# Pairing a minibinder with a strand of HlyU

An exposed β-strand offers backbone hydrogen bonds to any partner that can line up beside it, but water already satisfies those groups. A binder must therefore also suit the surrounding side chains, which here mix hydrocarbon, amide and charge. The target is the transcriptional activator HlyU from a Candidatus Competibacteraceae bacterium, possibly one domain of it, and the binder has 86 residues. All structures and binding outcomes here are computed; none comes from experiment.

Target sequence: MAIGSLFKKFLGAGASTPPAAETVDYNGYQIQPQPKQQGGQFVTAGIIRKTIGEQLKEQTFIRADTHTSFDDACAHSVRKAQQIIDEQGDRLFEH

Starting binder: QLRSARRVEIIARKIGDNNWDADIFFYGGDGSAFILDAESFNKLFNAPSAEERREQFAKVVGLDVSNVQLIESSDNRLIFSVIEED

The binder's second strand runs along target Q59 to R63. Its first strand reaches target H95, while a loop and a helix lie near target I62 and A64. Each candidate carries mutations in the binder and is compared with the parent sequence, the best design so far. Only a predicted improvement replaces the parent.

## A22Y

Binder A22, on the second strand, makes a backbone hydrogen bond to target R63. One would expect the A22Y variant to bind far more weakly than the parent sequence. No reliable bound arrangement emerges, so contacts cannot explain the loss. The large ring may be hard to accommodate in this parent.

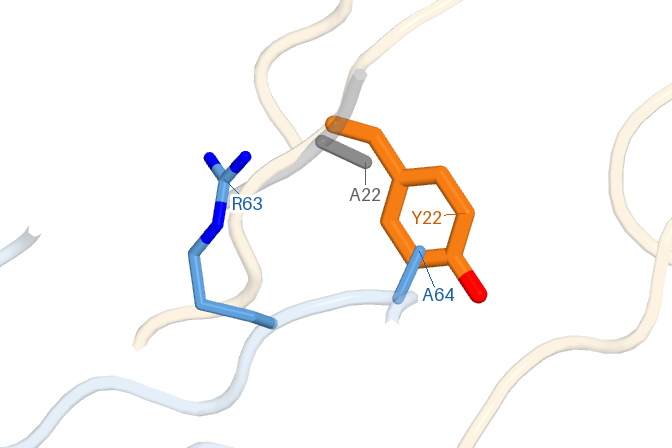
A22Y overlaid on the parent's pose near target R63 and A64, with the old side chain gray, the new one orange and target residues blue. Throughout, dashed lines are the polar contacts of just the one model drawn; the text goes by what most predictions agree on, which may be fewer bonds.

## D23L

Binder D23, also on the second strand, forms a salt bridge with target R63. If D23L goes ahead, the parent sequence is predicted to be much the better binder. The candidate cannot be placed on the target with confidence. Leucine is roughly the size of aspartate but uncharged, which suggests that the charge pair matters.

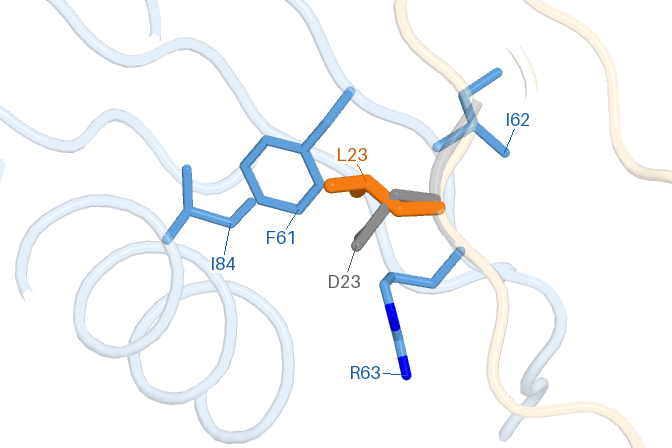
D23L overlaid on the parent's pose, with target F61, I62, R63 and I84.

## F41L

F41, in the binder's first helix, rests against target A64. Should F41L be adopted, the target is expected to be held about equally tightly. Leucine only grazes A64, binder I24 gains packing against target I62, and binder Y27 loses a hydrogen bond to target F93. The ring's contact with alanine seems to contribute little.

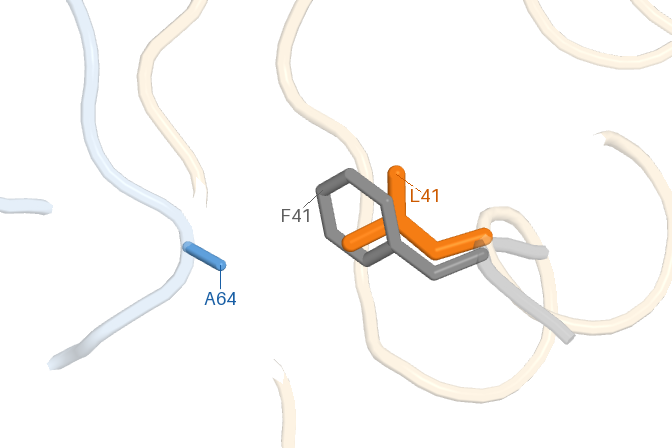
F41L beside target A64.

## I24F

Binder I24 pairs its backbone with that of target I62. Of the parent sequence and the I24F variant, the better predicted binder is the parent, by a wide margin. Modelling yields no convincing complex. Phenylalanine has the same backbone groups, so its bulk may disturb the fold or the approach of the strands.

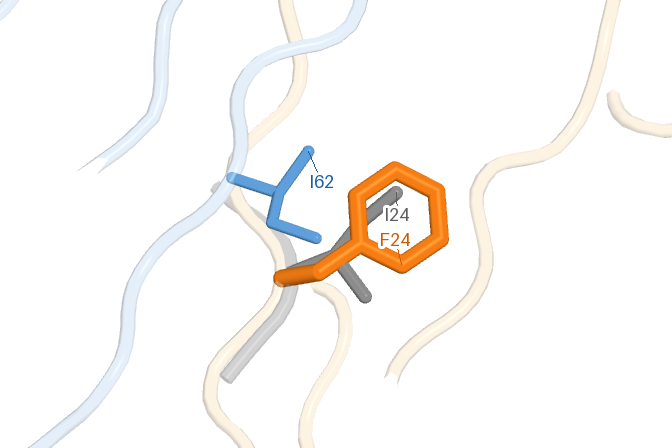
I24F beside target I62.

## E9S

E9, on the binder's first strand, lies against target H95 and hydrogen-bonds to it. Carrying E9S, the binder is impaired in predicted binding relative to the parent sequence. Serine still touches H95 but makes no hydrogen bond, and binder F41 loses its packing with target A64. The shorter side chain probably lacks the reach that is useful in this parent.

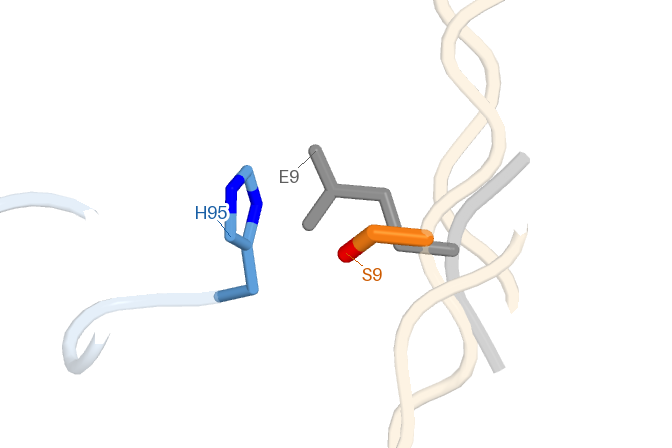
E9S beside target H95.

## E9T/D21F/I35L

In the parent sequence, binder E9 hydrogen-bonds to target H95, D21 pairs with target R63, and loop residue I35 contacts target K36, V43 and I62. One would expect the E9T/D21F/I35L variant to bind far more weakly.

T9 and F21 still touch their partners but give up the hydrogen bond and salt bridge. L35 loses target K36, and binder R7 loses its hydrogen bond to target H95. The missing polar interactions are a plausible cause, although no mutation can be blamed individually.

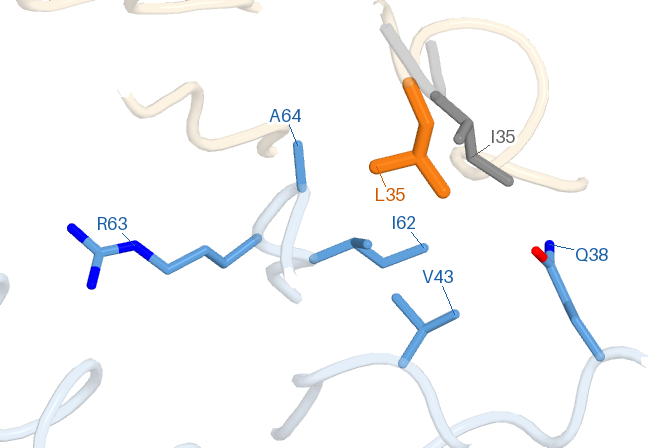
I35L with target Q38, V43, I62, R63 and A64, the parent overlaid on the new pose.

## I35D

Binder I35 lays its branched hydrocarbon across target K36, V43 and I62. If I35D goes ahead, the parent sequence is predicted to remain the better binder by far. The binder sits differently, and aspartate merely brushes target A64. A carboxylate is costly to strip of water and probably suits this largely nonpolar patch poorly.

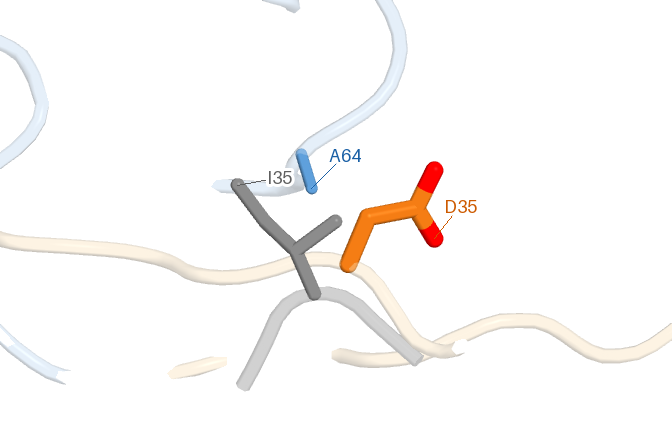
I35D near target A64, the parent overlaid on the new pose.

## A5I/F25L/Y27S

Binder A5, on the first strand, has no lasting target contact. On the second strand, F25 touches target Q59, F61, I84 and H95, while Y27 hydrogen-bonds to target Q59 and the backbone of F93 and H95. Should A5I/F25L/Y27S be adopted, the target is predicted to be held more tightly. This candidate becomes the parent sequence.

L25 keeps target Q59, F61 and I84, whereas I5 and S27 make no steady contact. Binder R7 and E9 lose their hydrogen bonds to target H95, but binder D23, I24 and F26 gain packing against target I84, I62 and F61, respectively. Smaller side chains may let the central strand settle closer, though the three mutations' effects cannot be separated.

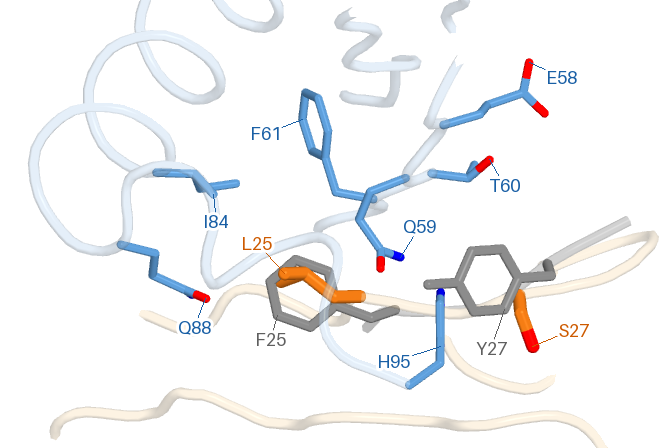
F25L and Y27S with target Q59, F61, I84, H95 and their neighbours.

## R7K

R7, on the binder's first strand, now simply leans on target H95. Of the parent sequence and the R7K variant, neither is predicted to be the better binder, so R7 stays. Lysine preserves the contact. Binder R13 gains a salt bridge to target E87, while binder R77 approaches the similarly charged target R91, effects that may offset each other.

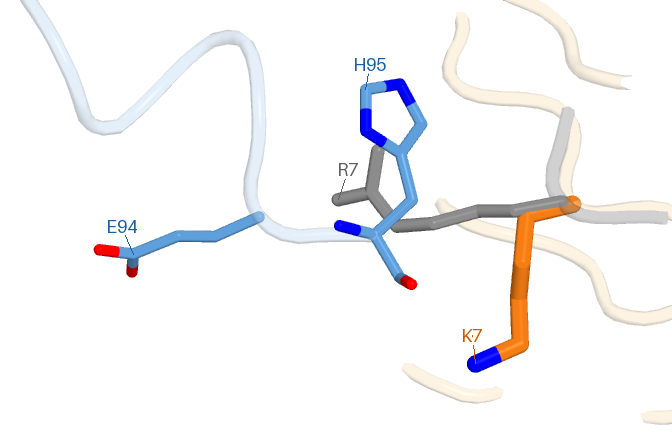
R7K beside target E94 and H95.

## A22F/L25N/F26T

Binder A22 bonds through its backbone to target R63, and L25 contacts target Q59, F61 and I84. Binder F26 makes backbone hydrogen bonds to target Q59 and T60 and covers T60 to I62. Carrying A22F/L25N/F26T, the binder is severely impaired in predicted binding relative to the parent sequence.

No dependable placement is found. Replacing two central hydrophobic residues with polar ones probably removes useful packing, but A22F may also contribute.

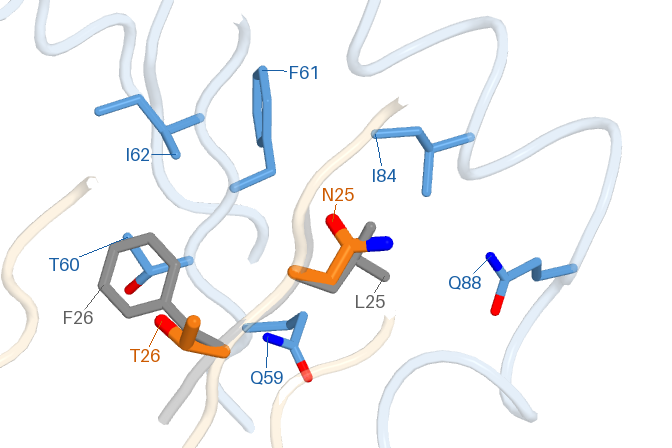
L25N and F26T overlaid on the parent's pose, with target Q59 to I62, I84 and Q88.

## A22Y on the A5I/F25L/Y27S parent

Binder A22 still makes its backbone hydrogen bond to target R63. One would expect the A22Y variant to bind more tightly than this parent sequence, and it becomes the new parent.

Tyrosine keeps that bond and adds no target contact of its own. Binder I11 now meets target Q88, while binder R13 comes near the like charges of target R63 and K80. The benefit appears indirect, and the contacts do not fully explain it. The same mutation was strongly unfavourable in the starting design, so the intervening mutations may have made room for the ring. A mutation's effect depends on the sequence around it.

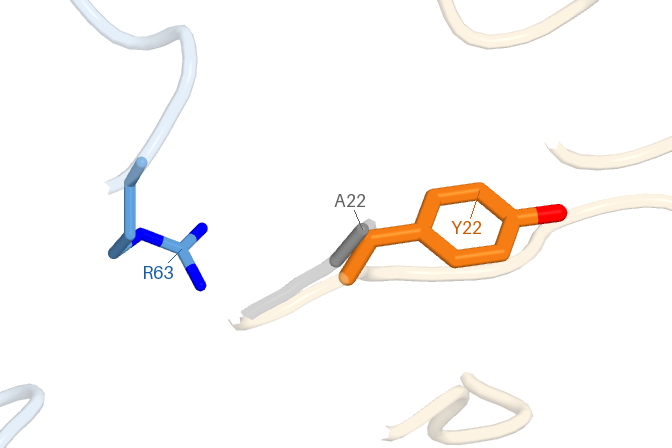
A22Y beside target R63.

## E9R

Binder E9 now only skims target H95. If E9R goes ahead, the parent sequence is expected to be the better binder. Arginine hydrogen-bonds to the backbone of target L92 and E94, but binder R7 and R77 lose their bonds to target H95 and Q88. Another positive charge may displace these arginines, costing more than the new bonds return.

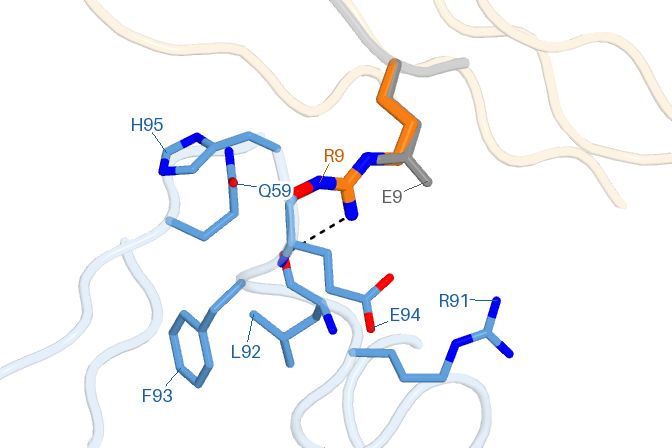
E9R with target Q59 and R91 to H95.

## A33P

Binder A33 lies in a loop and has no persistent target contact. Should A33P be adopted, the target is predicted to be held about as tightly, and the parent sequence is kept. Proline also stays clear of the target, while binder R7 loses its hydrogen bond to target H95. The loop seems to tolerate the added constraint, and that bond appears dispensable.

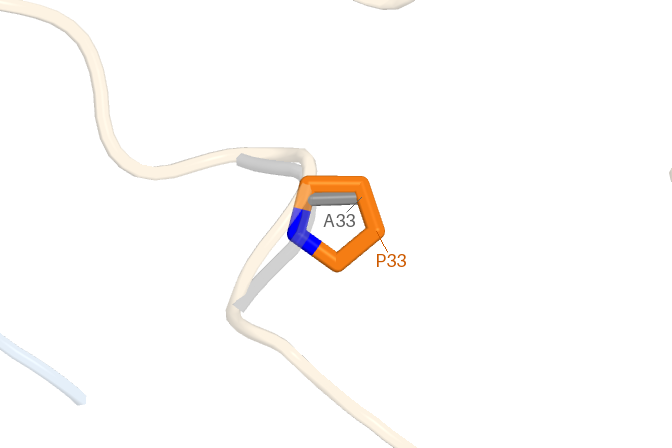
A33P, with no target residue close enough to draw.

## I79V

I79, on the binder's fourth strand, has no steady partner on the target. Of the parent sequence and the I79V variant, the better computed binder is the parent. Valine has no target partner either, yet binder I11 and R77 both lose their interactions with target Q88. Removing one carbon may alter the internal packing that positions those residues.

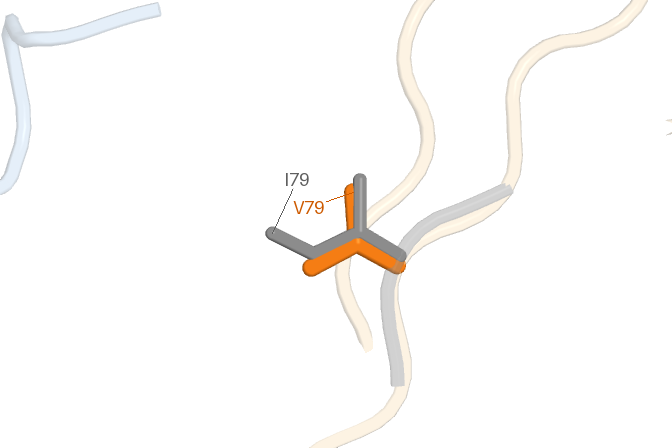
I79V, with no target residue within drawing range.

## G28P

Binder G28 sits in the loop after the second strand, without a regular target contact. Carrying G28P, the binder is greatly impaired in modelled binding relative to the parent sequence. Proline adds no contact, and the binder shifts, parting F26 from target F61 and I35 from target I62. The loop probably needs a backbone shape that glycine permits and proline's ring excludes.

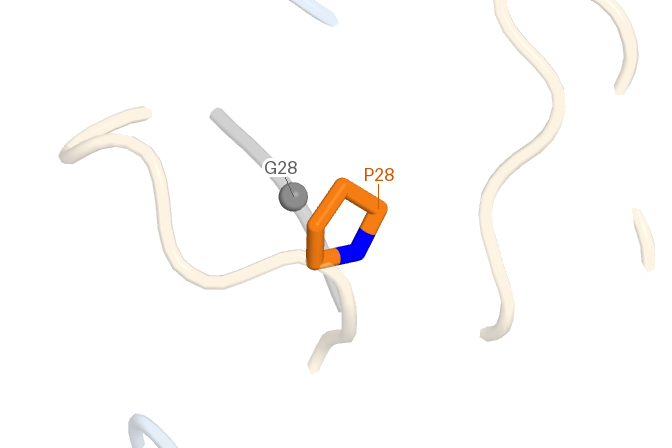
G28P, the parent overlaid on the new pose, with no target residue near enough to draw.

## F26K

Binder F26 combines backbone hydrogen bonds with packing over target T60, F61 and I62. One would expect the F26K variant to bind far more weakly than the parent sequence.

Lysine retains the backbone bonds but none of the packing. The binder shifts, Y22 gains contacts with target R63 and A64, and I11 leaves target Q88. Strand pairing alone appears insufficient without a nonpolar side chain to cover this surface.

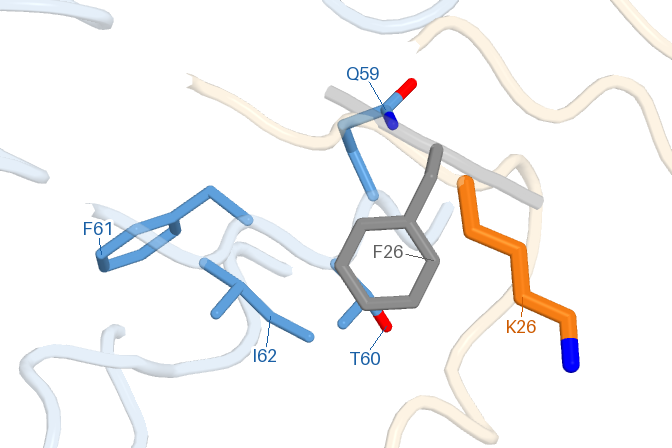
F26K beside target Q59, T60, F61 and I62.

## F26M

F26M places a flexible, nonpolar chain where the binder's ring covers target T60, F61 and I62. If it goes ahead, the parent sequence is predicted to be the better binder, though by less than with lysine. Methionine keeps the backbone bonds and the packing with I62 alone. Hydrophobicity seems to supply part of what is needed, and the ring's broad face the rest.

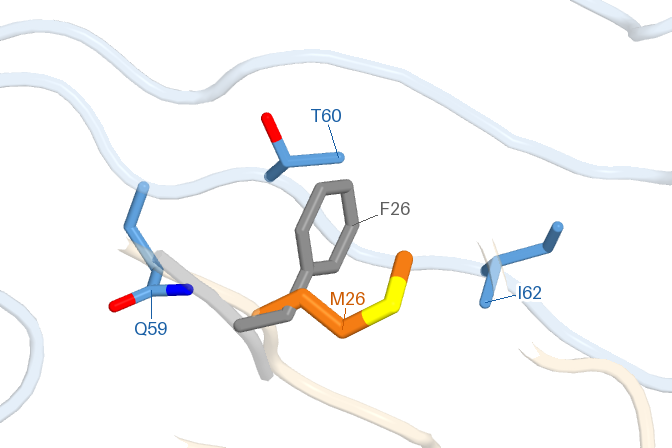
F26M with target Q59, T60 and I62, the parent overlaid on the new pose.

## R7Q/D21V/R77N

Binder R7 hydrogen-bonds to target H95, and D21 now forms salt bridges with target R63 and K80. Binder R77, on the fourth strand, bonds to target Q88 close to R91. Should R7Q/D21V/R77N be adopted, the target is expected to be held far more weakly.

Q7 still touches H95, V21 hardly reaches R63, and N77 has no steady partner. Among other rearrangements, binder E9 gains a hydrogen bond to target H95, while I11 and R13 lose packing with the target helix. Loss of the D21 salt bridges is a likely contributor, but is not tested alone.

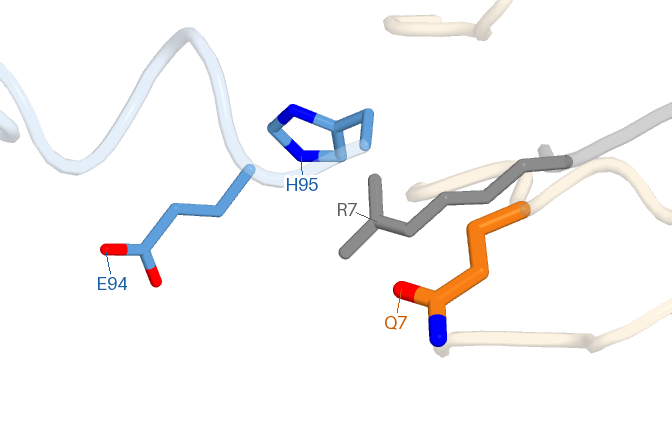
R7Q beside target E94 and H95.

## I35V

Binder I35 now rests on target I62 and A64. Of the parent sequence and the I35V variant, neither is predicted to bind appreciably better, and I35 is retained. Valine keeps both contacts, suggesting that a smaller branched hydrocarbon is enough here.

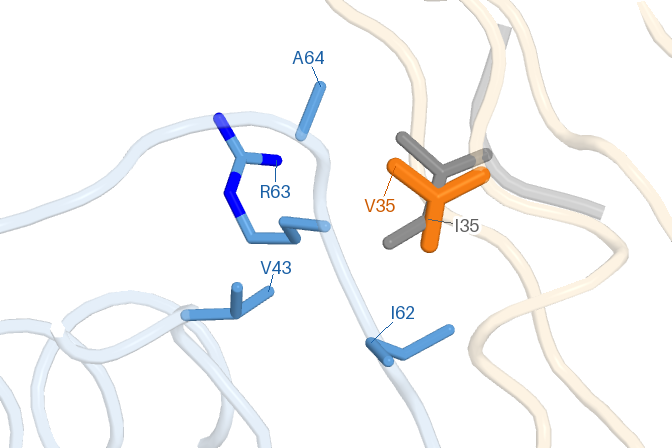
I35V with target V43, I62, R63 and A64.

## The resulting design

The best design carries A5I/A22Y/F25L/Y27S. It is predicted to bind better than the starting design, and its interface is modelled with confidence.

Final binder: QLRSIRRVEIIARKIGDNNWDYDILFSGGDGSAFILDAESFNKLFNAPSAEERREQFAKVVGLDVSNVQLIESSDNRLIFSVIEED

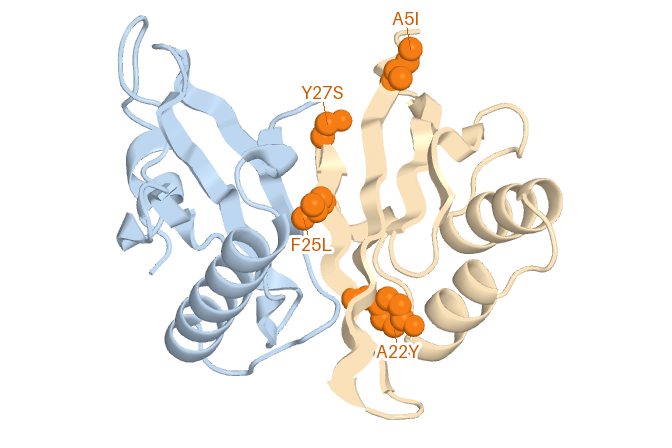
The final complex, with the target pale blue, the binder pale orange and side chains that differ from the start as orange spheres.

## What this target wants from a binder

The predictions favour a binder strand paired with target Q59 to R63 through the backbone of positions 22, 24 and 26. Phenylalanine is preferred at 26, over target T60 to I62, and isoleucine is preferred to phenylalanine at 24. Leucine at 25 and serine at 27 are favoured as a set with I5, and tyrosine at 22 helps only in that background. At binder position 35, isoleucine or valine suits target I62 and A64.

Negative charge is favoured opposite target R63 and K80. The case for binder D23 rests on a single mutation, whereas that for D21 comes only from combinations. Binder I11 and R77 appear to add useful contact with target Q88, probably supported by I79, while hydrogen bonds to target H95 can be traded away.

The predictions argue against lysine at binder position 26, aspartate at 35, serine or arginine at 9, proline at 28, and removal of the central aspartates. They favour keeping the strands aligned, the nonpolar patch covered and the target's positive charges paired.